Target, the WYL domain-containing protein from Sphingomonadaceae: MLFPMSEPRKILSLQPSTKTPEEREAEALALLTLAIGRKQCVRWTYNEVDMEAAPQAVYLKKESLYCDAVVTHRNGVKSKELKLGSFRLSGLKGIKLSENGSELWPDIQLSDGRYGVIIAAWGQT
Starting nanobody binder, with residues numbered sequentially along the chain: DVQLQASGGGSVQAGGSLRLSCVASQNISDMLAVGWYRQVPGSQRERVALIIKDHIIYAGSVEGRFTISRDNAKNSIYLQMNNLKPEDSAVYYCRAVLNGLYWGQGTQVTVSS

Folding the sequences together gives this model.
């Protein structure tokens, strides 16, 4: 649930996020690596959509860090169809662990060349 | 908390070299990533060089000219900058990723024509 942005007297900046893309990337790298190892879902905001997702792999490709994950909920609504998505780490806002466990995406192919350099992956650490 | 202390900035003419150093208060071999970023006033910080696991990445603009390295025994991260250009002028920051984001103080690099 997003805070309303319409209250000038409330100081928009009570605790506004001033995180830069590189700060978000570092936070996501640390948390996603932990979540994958613990087989936990994570929550984040991406393109103004609040998501819960099961991370599968964190990888480096063309100088950017990505996470392949299966989004299980969007804005609190369970996904109608599960699919593997790719997310640039620097675009993940407000990342935190979920109490819900994650499951392996059965069709993921970690040896696929598209993954470049694997940093963390389900079942590897 | 990880504390990072960067040093080695200064002024140099184009074509010159500088070596930046960054000393960490914790064992850098345990970190997920360590690296260097730079910022020109009015711009976002950009990633210059990063060590992540056994891989090193460089920004395209510095590849072949800059070399990142680390010395785990000294808890230090280095950036060797050769063939410097005026567009390399910026404040340089070291960074470490462990259980969160950690930054060193910036060190100014100024390259004159």
């Amino acid at each position: 649930m997003l805070f309303p942005m319409s209250e000038p007297r409330k100081i928009l900046s009570l605790q506004p996020s001033t995180k830069t893309p590189e700060e978000r990337e570092a936070e996501a790298l640390a948390l996603l690596t932990l979540a994958i190892g613990r087989k936990q879902c994570v929550r984040w905001t991406y393109n103004e959509v609040d998501m819960e997702a099961a991370p599968q792999a964190v990888y480096l490709k063309k100088e950017s860090l990505y996470c392949d994950a299966v989004v299980t909920h969007r804005n609190g609504v369970k996904s109608k169809e599960l699919k593997l998505g790719s997310f640039r780490l620097s675009g993940l806002k407000g990342i935190k662990l979920s109490e819900n466990g994650s499951e392996l995406w059965p069709d993921i192919q970690l040896s696929d060349g598209r993954y470049g350099v694997i940093i963390a992956a389900w079942g590897q650490t | 908390d990880v504390q990072l202390q960067a040093s080695g900035g200064g002024s140099v003419q184009a074509g010159g070299s500088l070596r930046l150093s960054c000393v960490a208060s914790q064992n850098i071999s345990d970190m997920l990533a360590v690296g260097w970023y730079r910022q020109v006033p009015g711009s976002q910080r950009e990633r210059v060089a990063l060590i992540i696991k056994d891989h090193i990445i460089y920004a395209g603009s510095v590849e072949g000219r800059f070399t990142i390295s680390r010395d785990n025994a000294k808890n230090s991260i280095y950036l060797q900058m050769n063939n410097l250009k005026p567009e390399d002028s910026a404040v340089y920051y070291c960074r470490a990723v462990l259980n969160g984001l950690y930054w060193g103080q910036g060190t100014q690099v100024t390259v004159s024509s």

The structures are computed models, and every effect on binding is likewise a computational call, based on how well a structure prediction model rated the interface, not a measurement.

### Leu32His

The Leu32His substitution, in CDR1 of the binder, was predicted to weaken binding, so the starting design remained the working design. Leu32 had packed against Leu29 and Thr33 of the target. The model could not place the mutant with confidence, so no contacts can be read for His32. A likely reason is polarity: histidine is a poorer partner than leucine for an apolar residue such as the target's Leu29.

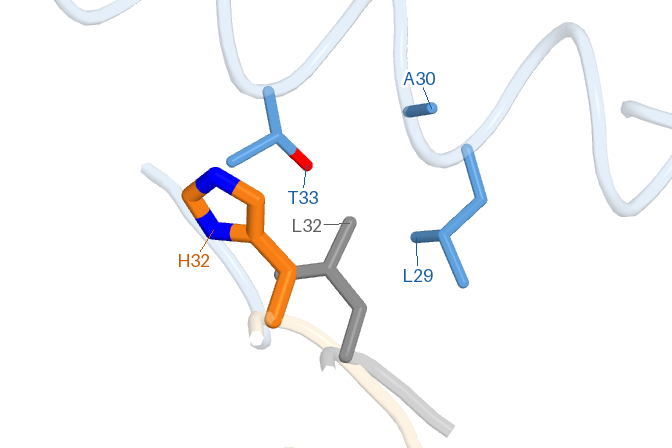
Close-up of Leu32His with target residues Leu29, Ala30 and Thr33; the old side chain is gray, the new one orange and the target's residues blue. Throughout, dashed lines are the polar contacts of just the one model drawn; some don't hold up in repeat predictions, and the text doesn't count them.

### Ile57Tyr

Ile57Tyr, in CDR2, was inferior to the working design by the score and was not carried forward. Ile57 had rested against the target's Leu60 and the carbon chain of its Glu63. The mutant's placement was again too uncertain for the new contacts to be described. Tyrosine is larger than isoleucine and carries a polar hydroxyl, and the added bulk may have been hard to accommodate here.

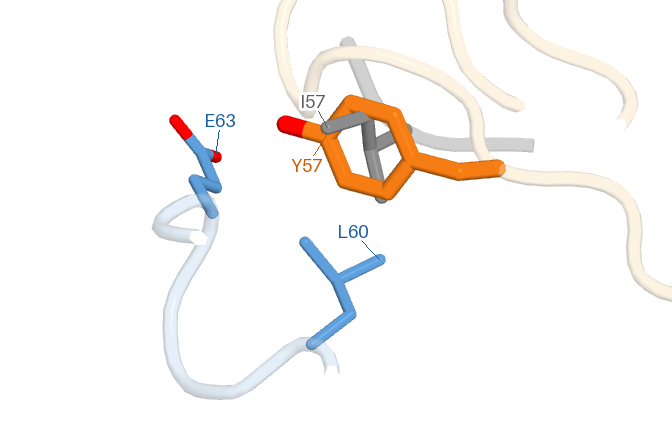
Close-up of Ile57Tyr with target residues Leu60 and Glu63.

### Arg95Leu

With Arg95Leu, in CDR3, the modelled interface improved greatly, and the mutant became the working design. Arg95 had lain against the target's Ala26, whereas Leu95 made only slight contact with it. Elsewhere, the backbone of the binder's Arg45 gained a hydrogen bond to the target's Thr20. These changes are small beside the size of the predicted gain, so the contacts explain it only in part. One plausible contribution is that an uncharged, apolar side chain suits a position facing alanine better than a charged one does.

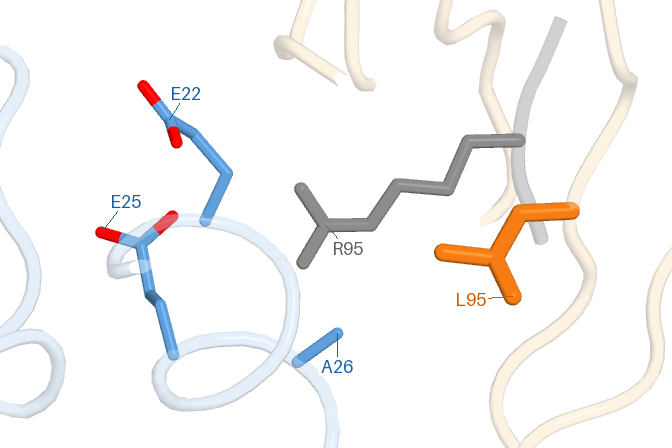
Close-up of Arg95Leu with target residues Glu22, Glu25 and Ala26.

### Ile52Thr/Asn99Ser/Gly100Asp

The triple mutant Ile52Thr/Asn99Ser/Gly100Asp, with one substitution in CDR2 and two in CDR3, was predicted to strengthen binding and became the working design. The binder also shifted on the target. Ile52 had packed against the target's Leu65 and Ile119, while Thr52 met Leu29. Asn99 had only grazed Ala30, and Ser99 had no lasting contact. Gly100 had likewise only brushed Ala30, but Asp100 formed a salt bridge with the target's Lys19, although it also sat near the like-charged Glu27.

Other contacts moved with the pose. The side chains of Arg47 and His55 gained hydrogen bonds to the backbone of the target's Glu63 and Ile119, respectively, and His55 also packed against Ile119. Lost were the contacts of Leu32 with Thr33 and of Tyr37 with Glu22, along with the Arg45 backbone hydrogen bond to Thr20. The new charge pair with Lys19 may have helped, but the three substitutions were not tested separately.

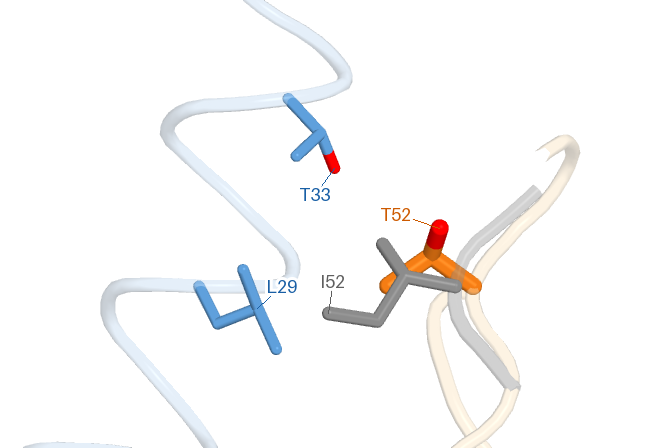
Close-up of Ile52Thr with target residues Leu29 and Thr33, the old binder laid onto the new pose.

### Asp30Asn/His55Gln/Ile57Phe

Asp30Asn/His55Gln/Ile57Phe, which altered CDR1 once and CDR2 twice, was predicted to diminish binding severely, and the working design was kept. Residue 30 had no lasting contact with the target before or after. Gln55 preserved the side-chain hydrogen bond to the backbone of the target's Ile119 and the packing against that residue, but lost the contact His55 had made with Ala120. Ile57 had touched Leu29, Leu65 and Ile119 in the shifted pose, whereas Phe57 kept only Ile119. The larger phenylalanine may have fitted this apolar site less well, though the combination does not show which substitution did the harm.

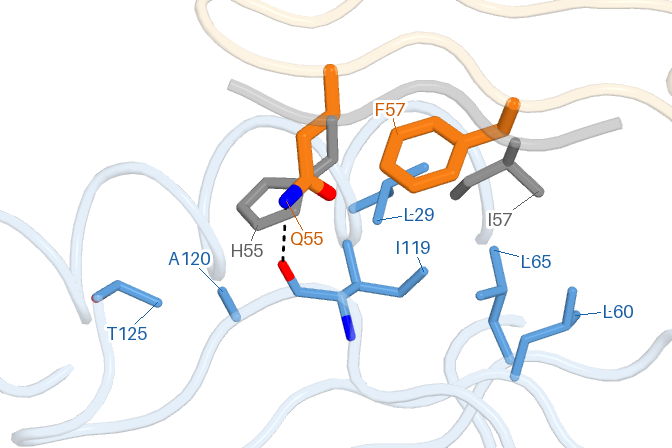
Close-up of Ile57Phe and His55Gln with target residues Leu29, Leu60, Leu65, Ile119, Ala120 and Thr125.

### Leu32Tyr/Asp100Asn/Leu101Ile

For Leu32Tyr/Asp100Asn/Leu101Ile, with one substitution in CDR1 and two in CDR3, predicted binding was essentially unchanged, and the working design stayed in place. Leu32 had packed against the target's Leu31, and Tyr32 reached both Leu31 and Leu34. Asn100 lost the salt bridge to Lys19, which it now only grazed, but it also removed a negative charge from beside Glu27. Leu101 had contacted Lys19 and Glu23, while Ile101 contacted Glu23 and Glu27. The binder's Leu95 and Val97 both gained contact with Ala26. These gains may have offset the lost charge pair, but the individual effects cannot be separated.

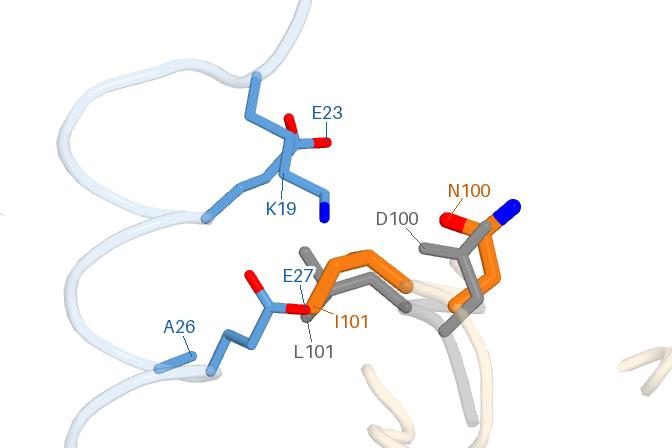
Close-up of Leu101Ile and Asp100Asn with target residues Lys19, Glu23, Ala26 and Glu27.

### Val97Ile

Val97Ile, in CDR3, was about level with the working design by the score and was not carried forward. Val97 had packed against the target's Ala30, and Ile97 covered Ala26 as well. The binder's framework residue Gln44 also came into contact with Glu22. Valine and isoleucine are both apolar and differ little in size, which may be why the extra contact brought no predicted benefit.

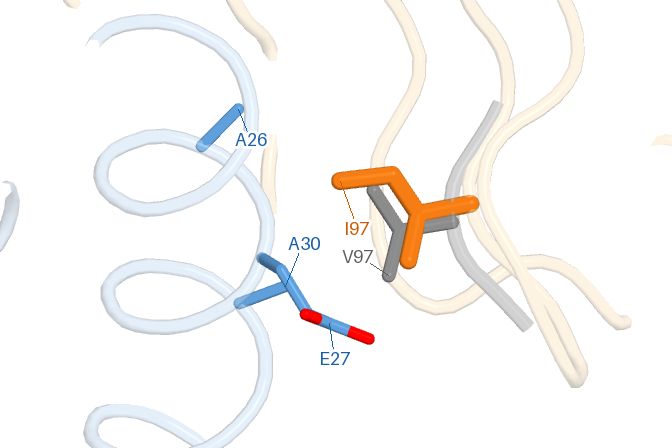
Close-up of Val97Ile with target residues Ala26, Glu27 and Ala30.

### Leu95Lys

Leu95Lys, in CDR3, caused the modelled interface to deteriorate sharply, and the working design was retained. Leu95 had made only light contact with the target's Ala26. The mutant could not be placed reliably, so the fate of that contact is unknown. The result is in keeping with the gain predicted when Arg95 was replaced by leucine: a positive charge appears unsuited to this position.

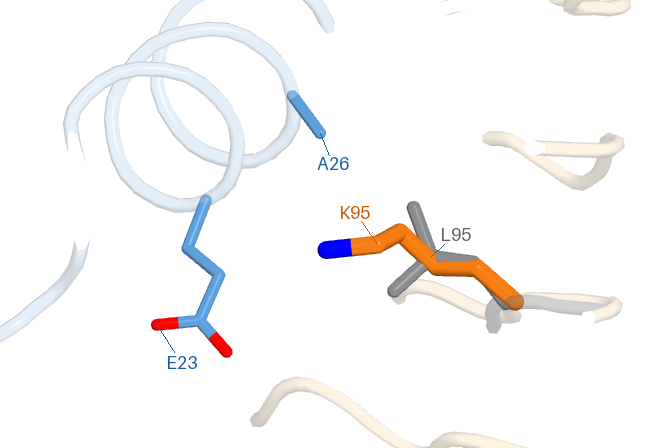
Close-up of Leu95Lys with target residues Glu23 and Ala26.

### Ala33Ile

The Ala33Ile substitution, in CDR1, left predicted binding much the same, and the working design did not change. Ala33 had barely met the target's Ala30. The larger Ile33 packed against Leu29 and Thr33, but the binder adopted a different pose. Any benefit of the added apolar surface may have been cancelled by that rearrangement, though the contacts alone do not settle the matter.

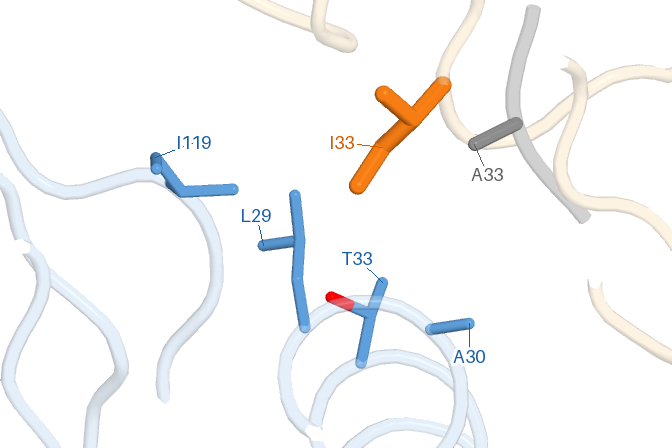
Close-up of Ala33Ile with target residues Leu29, Ala30, Thr33 and Ile119.

### Leu50Gly/Ile57Val/Asp100Gly

Leu50Gly/Ile57Val/Asp100Gly, with two substitutions in CDR2 and one in CDR3, was far inferior by the score and was set aside. In the working design, Leu50 lightly touched the target's Leu29, Ile57 packed against Leu29, Leu65 and Ile119, and Asp100 paired with Lys19 while lying near Glu27. No dependable placement was obtained for the mutant. All three substitutions shortened a side chain or removed it, so a general loss of contact is a reasonable inference, but none can be singled out.

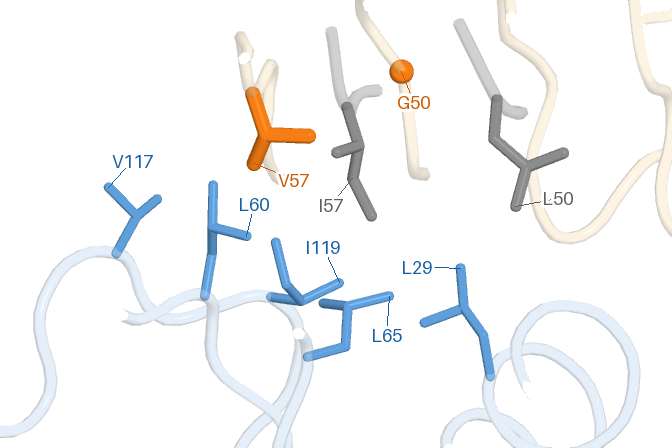
Close-up of Ile57Val and Leu50Gly with target residues Leu29, Leu60, Leu65, Val117 and Ile119.

### Ala59Pro/Leu95Phe/Asp100Asn

Ala59Pro/Leu95Phe/Asp100Asn, with one substitution in CDR2 and two in CDR3, was predicted to weaken binding drastically, leaving the working design as it was. Ala59 had just touched the target's Glu63, Leu95 had lightly met Ala26, and Asp100 had formed its salt bridge with Lys19 close to Glu27. The mutant's pose was too uncertain to interpret. Asp100Asn had been tolerated in an earlier combination, so Ala59Pro or Leu95Phe may have mattered more here. Proline's rigidity or phenylalanine's bulk could be responsible, but neither was isolated.

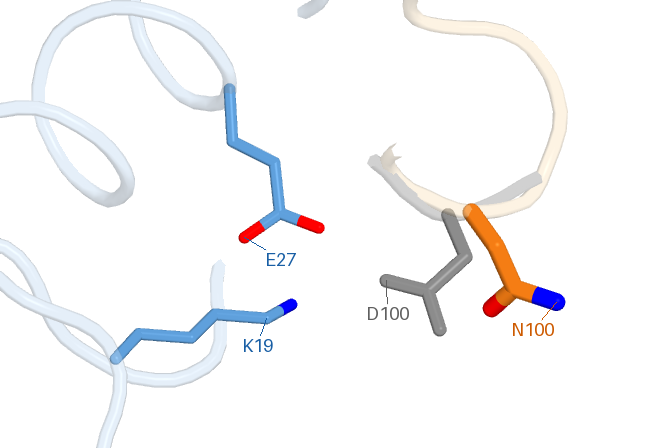
Close-up of Asp100Asn with target residues Lys19 and Glu27, the variant laid onto the earlier design's pose.

### Val97Tyr

Val97Tyr, in CDR3, was predicted to boost binding and became the working design. Val97 had contacted only the target's Ala30. Tyr97 kept that contact, added packing against Glu27 and Leu31, and formed a hydrogen bond with Glu27. Nearby, Leu32 gained contact with Leu34, Gln44 with Glu22, and Leu95 with Ala26, while His55 lost Ala120. Tyrosine combines a large aromatic surface with a polar hydroxyl, which probably suited a site where apolar residues lie beside an acid.

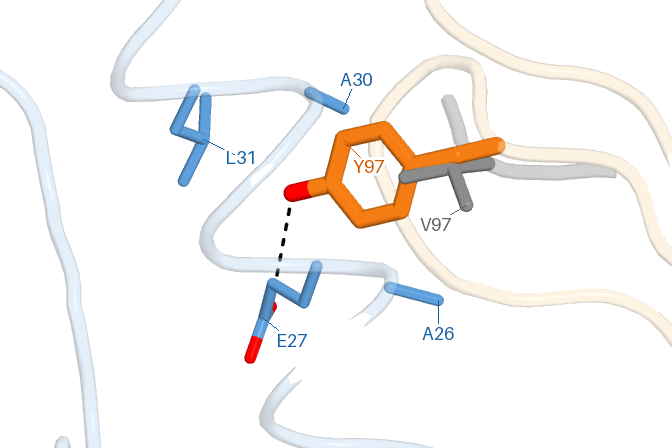
Close-up of Val97Tyr with target residues Ala26, Glu27, Ala30 and Leu31.

### Leu95Glu

With Leu95Glu, in CDR3, predicted binding was greatly reduced, and the working design was kept. Leu95 now packed properly against the target's Ala26, but the model gave no trustworthy placement for the glutamate mutant. Lysine had also failed by the score at this position, so charge of either sign seems unfavorable where the neighbor is a small apolar residue.

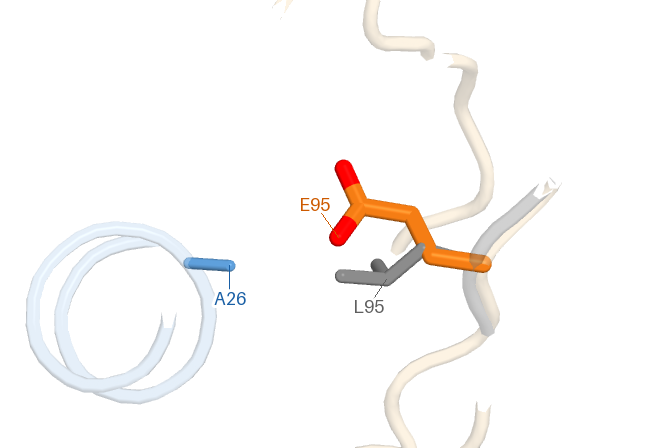
Close-up of Leu95Glu with target residue Ala26, the variant laid onto the earlier design's pose.

### Leu101Gly

Leu101Gly, in CDR3, was predicted to weaken binding strongly and was not carried forward. Leu101 had packed against the target's Lys19 and Glu23, whereas Gly101 only skimmed Glu23. Some contacts appeared elsewhere: Tyr37 packed against Glu22 and formed a side-chain hydrogen bond to its backbone, and Leu50 met Ala26. Others vanished, namely those of Leu32 with Ala30 and Leu34 and of Gln44 with Glu22. Glycine has no side chain to fill the space leucine had occupied, and the gains apparently did not compensate.

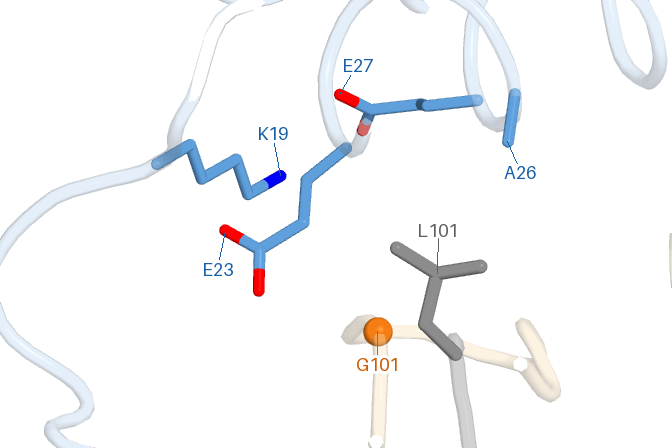
Close-up of Leu101Gly with target residues Lys19, Glu23, Ala26 and Glu27.

### Asp100Trp

Asp100Trp, in CDR3, was inferior by the score, and the working design stood. Asp100 had paired with the target's Lys19 despite the nearby Glu27. Trp100 gave up that salt bridge and packed against Ser13 and Leu14 instead, while Leu32 lost its contact with Ala30. Loss of the charge pair may not be the whole explanation, since Asn100 had been tolerated in one combination; tryptophan's bulk may also have counted against it.

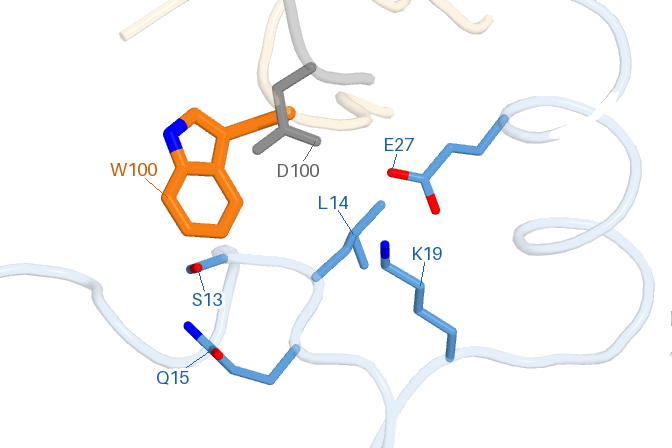
Close-up of Asp100Trp with target residues Ser13, Leu14, Gln15, Lys19 and Glu27.

### Tyr97Asn

Tyr97Asn, in CDR3, was predicted to reduce binding severely, and the working design was retained. Tyr97 had formed a hydrogen bond with the target's Glu27 and packed against Glu27, Ala30 and Leu31. Asn97 kept only the contact with Ala30. Asparagine is smaller and lacks an aromatic ring, so it probably could not replace the surface that tyrosine had covered.

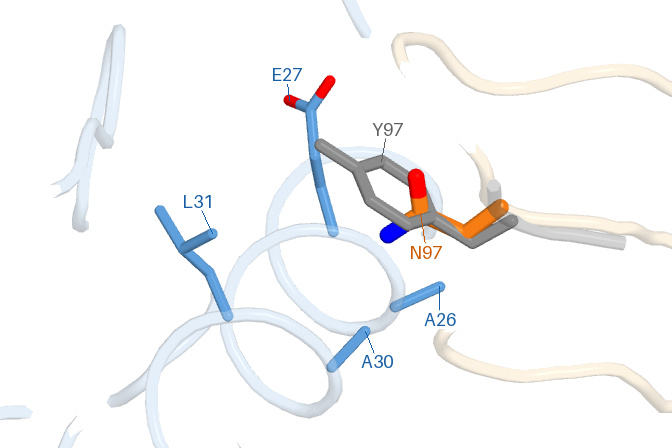
Close-up of Tyr97Asn with target residues Ala26, Glu27, Ala30 and Leu31.

### Final design and lessons

The best design overall was the mutant carrying Ile52Thr, Arg95Leu, Val97Tyr, Asn99Ser and Asp in place of Gly100. Its predicted binding was far superior to that of the starting design, and its interface was modelled with confidence.

Final design: DVQLQASGGGSVQAGGSLRLSCVASQNISDMLAVGWYRQVPGSQRERVALITKDHIIYAGSVEGRFTISRDNAKNSIYLQMNNLKPEDSAVYYCLAYLSDLYWGQGTQVTVSS

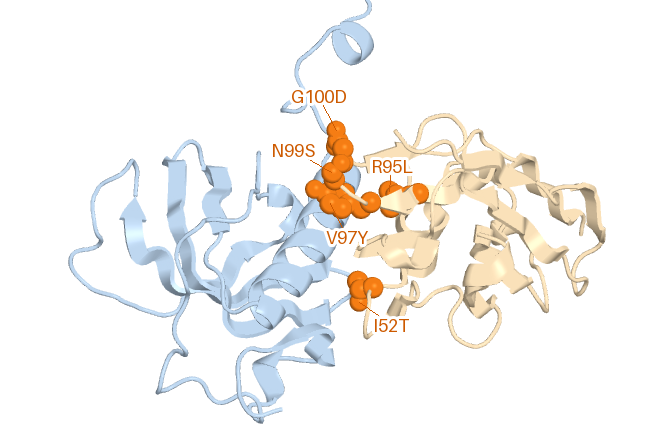
The whole final complex, with the target pale blue, the binder pale orange and the side chains that differ from the start shown as orange spheres.

The predictions favored a binder that covers the target's apolar helical surface and meets the charged residues around it with suitable partners. CDR3 carried the clearest lessons. Position 95, facing Ala26, favored leucine: arginine, lysine and glutamate all scored far worse, and phenylalanine failed in a combination. Position 97 favored tyrosine, which reached Glu27, Ala30 and Leu31; valine and isoleucine were weaker by the score, and asparagine much weaker. Position 101 needed an apolar side chain beside Lys19 and Glu23. Glycine was strongly disfavored, while isoleucine was tolerated in a combination.

At position 100, aspartate paired with Lys19 and tryptophan was disfavored, but the need for the acid remains uncertain because asparagine was tested only alongside other substitutions, with mixed results. Position 32 favored leucine over histidine, and tyrosine was tolerated in company. At position 57, isoleucine bridged Leu29, Leu65 and Ile119. Tyrosine was disfavored there, and the combinations containing phenylalanine or valine also fared badly. The value of Thr52 and Ser99 was never separated from that of Asp100.

Several contacts in the final model were never tested by substitution, including the salt bridge between the binder's Arg47 and the target's Glu25 and the contact of Trp103 with Glu23. Keeping them is a cautious choice, not a demonstrated requirement. On the predictions, the main things to avoid were charge at position 95, loss of the side chain at position 101, and a small polar residue at position 97.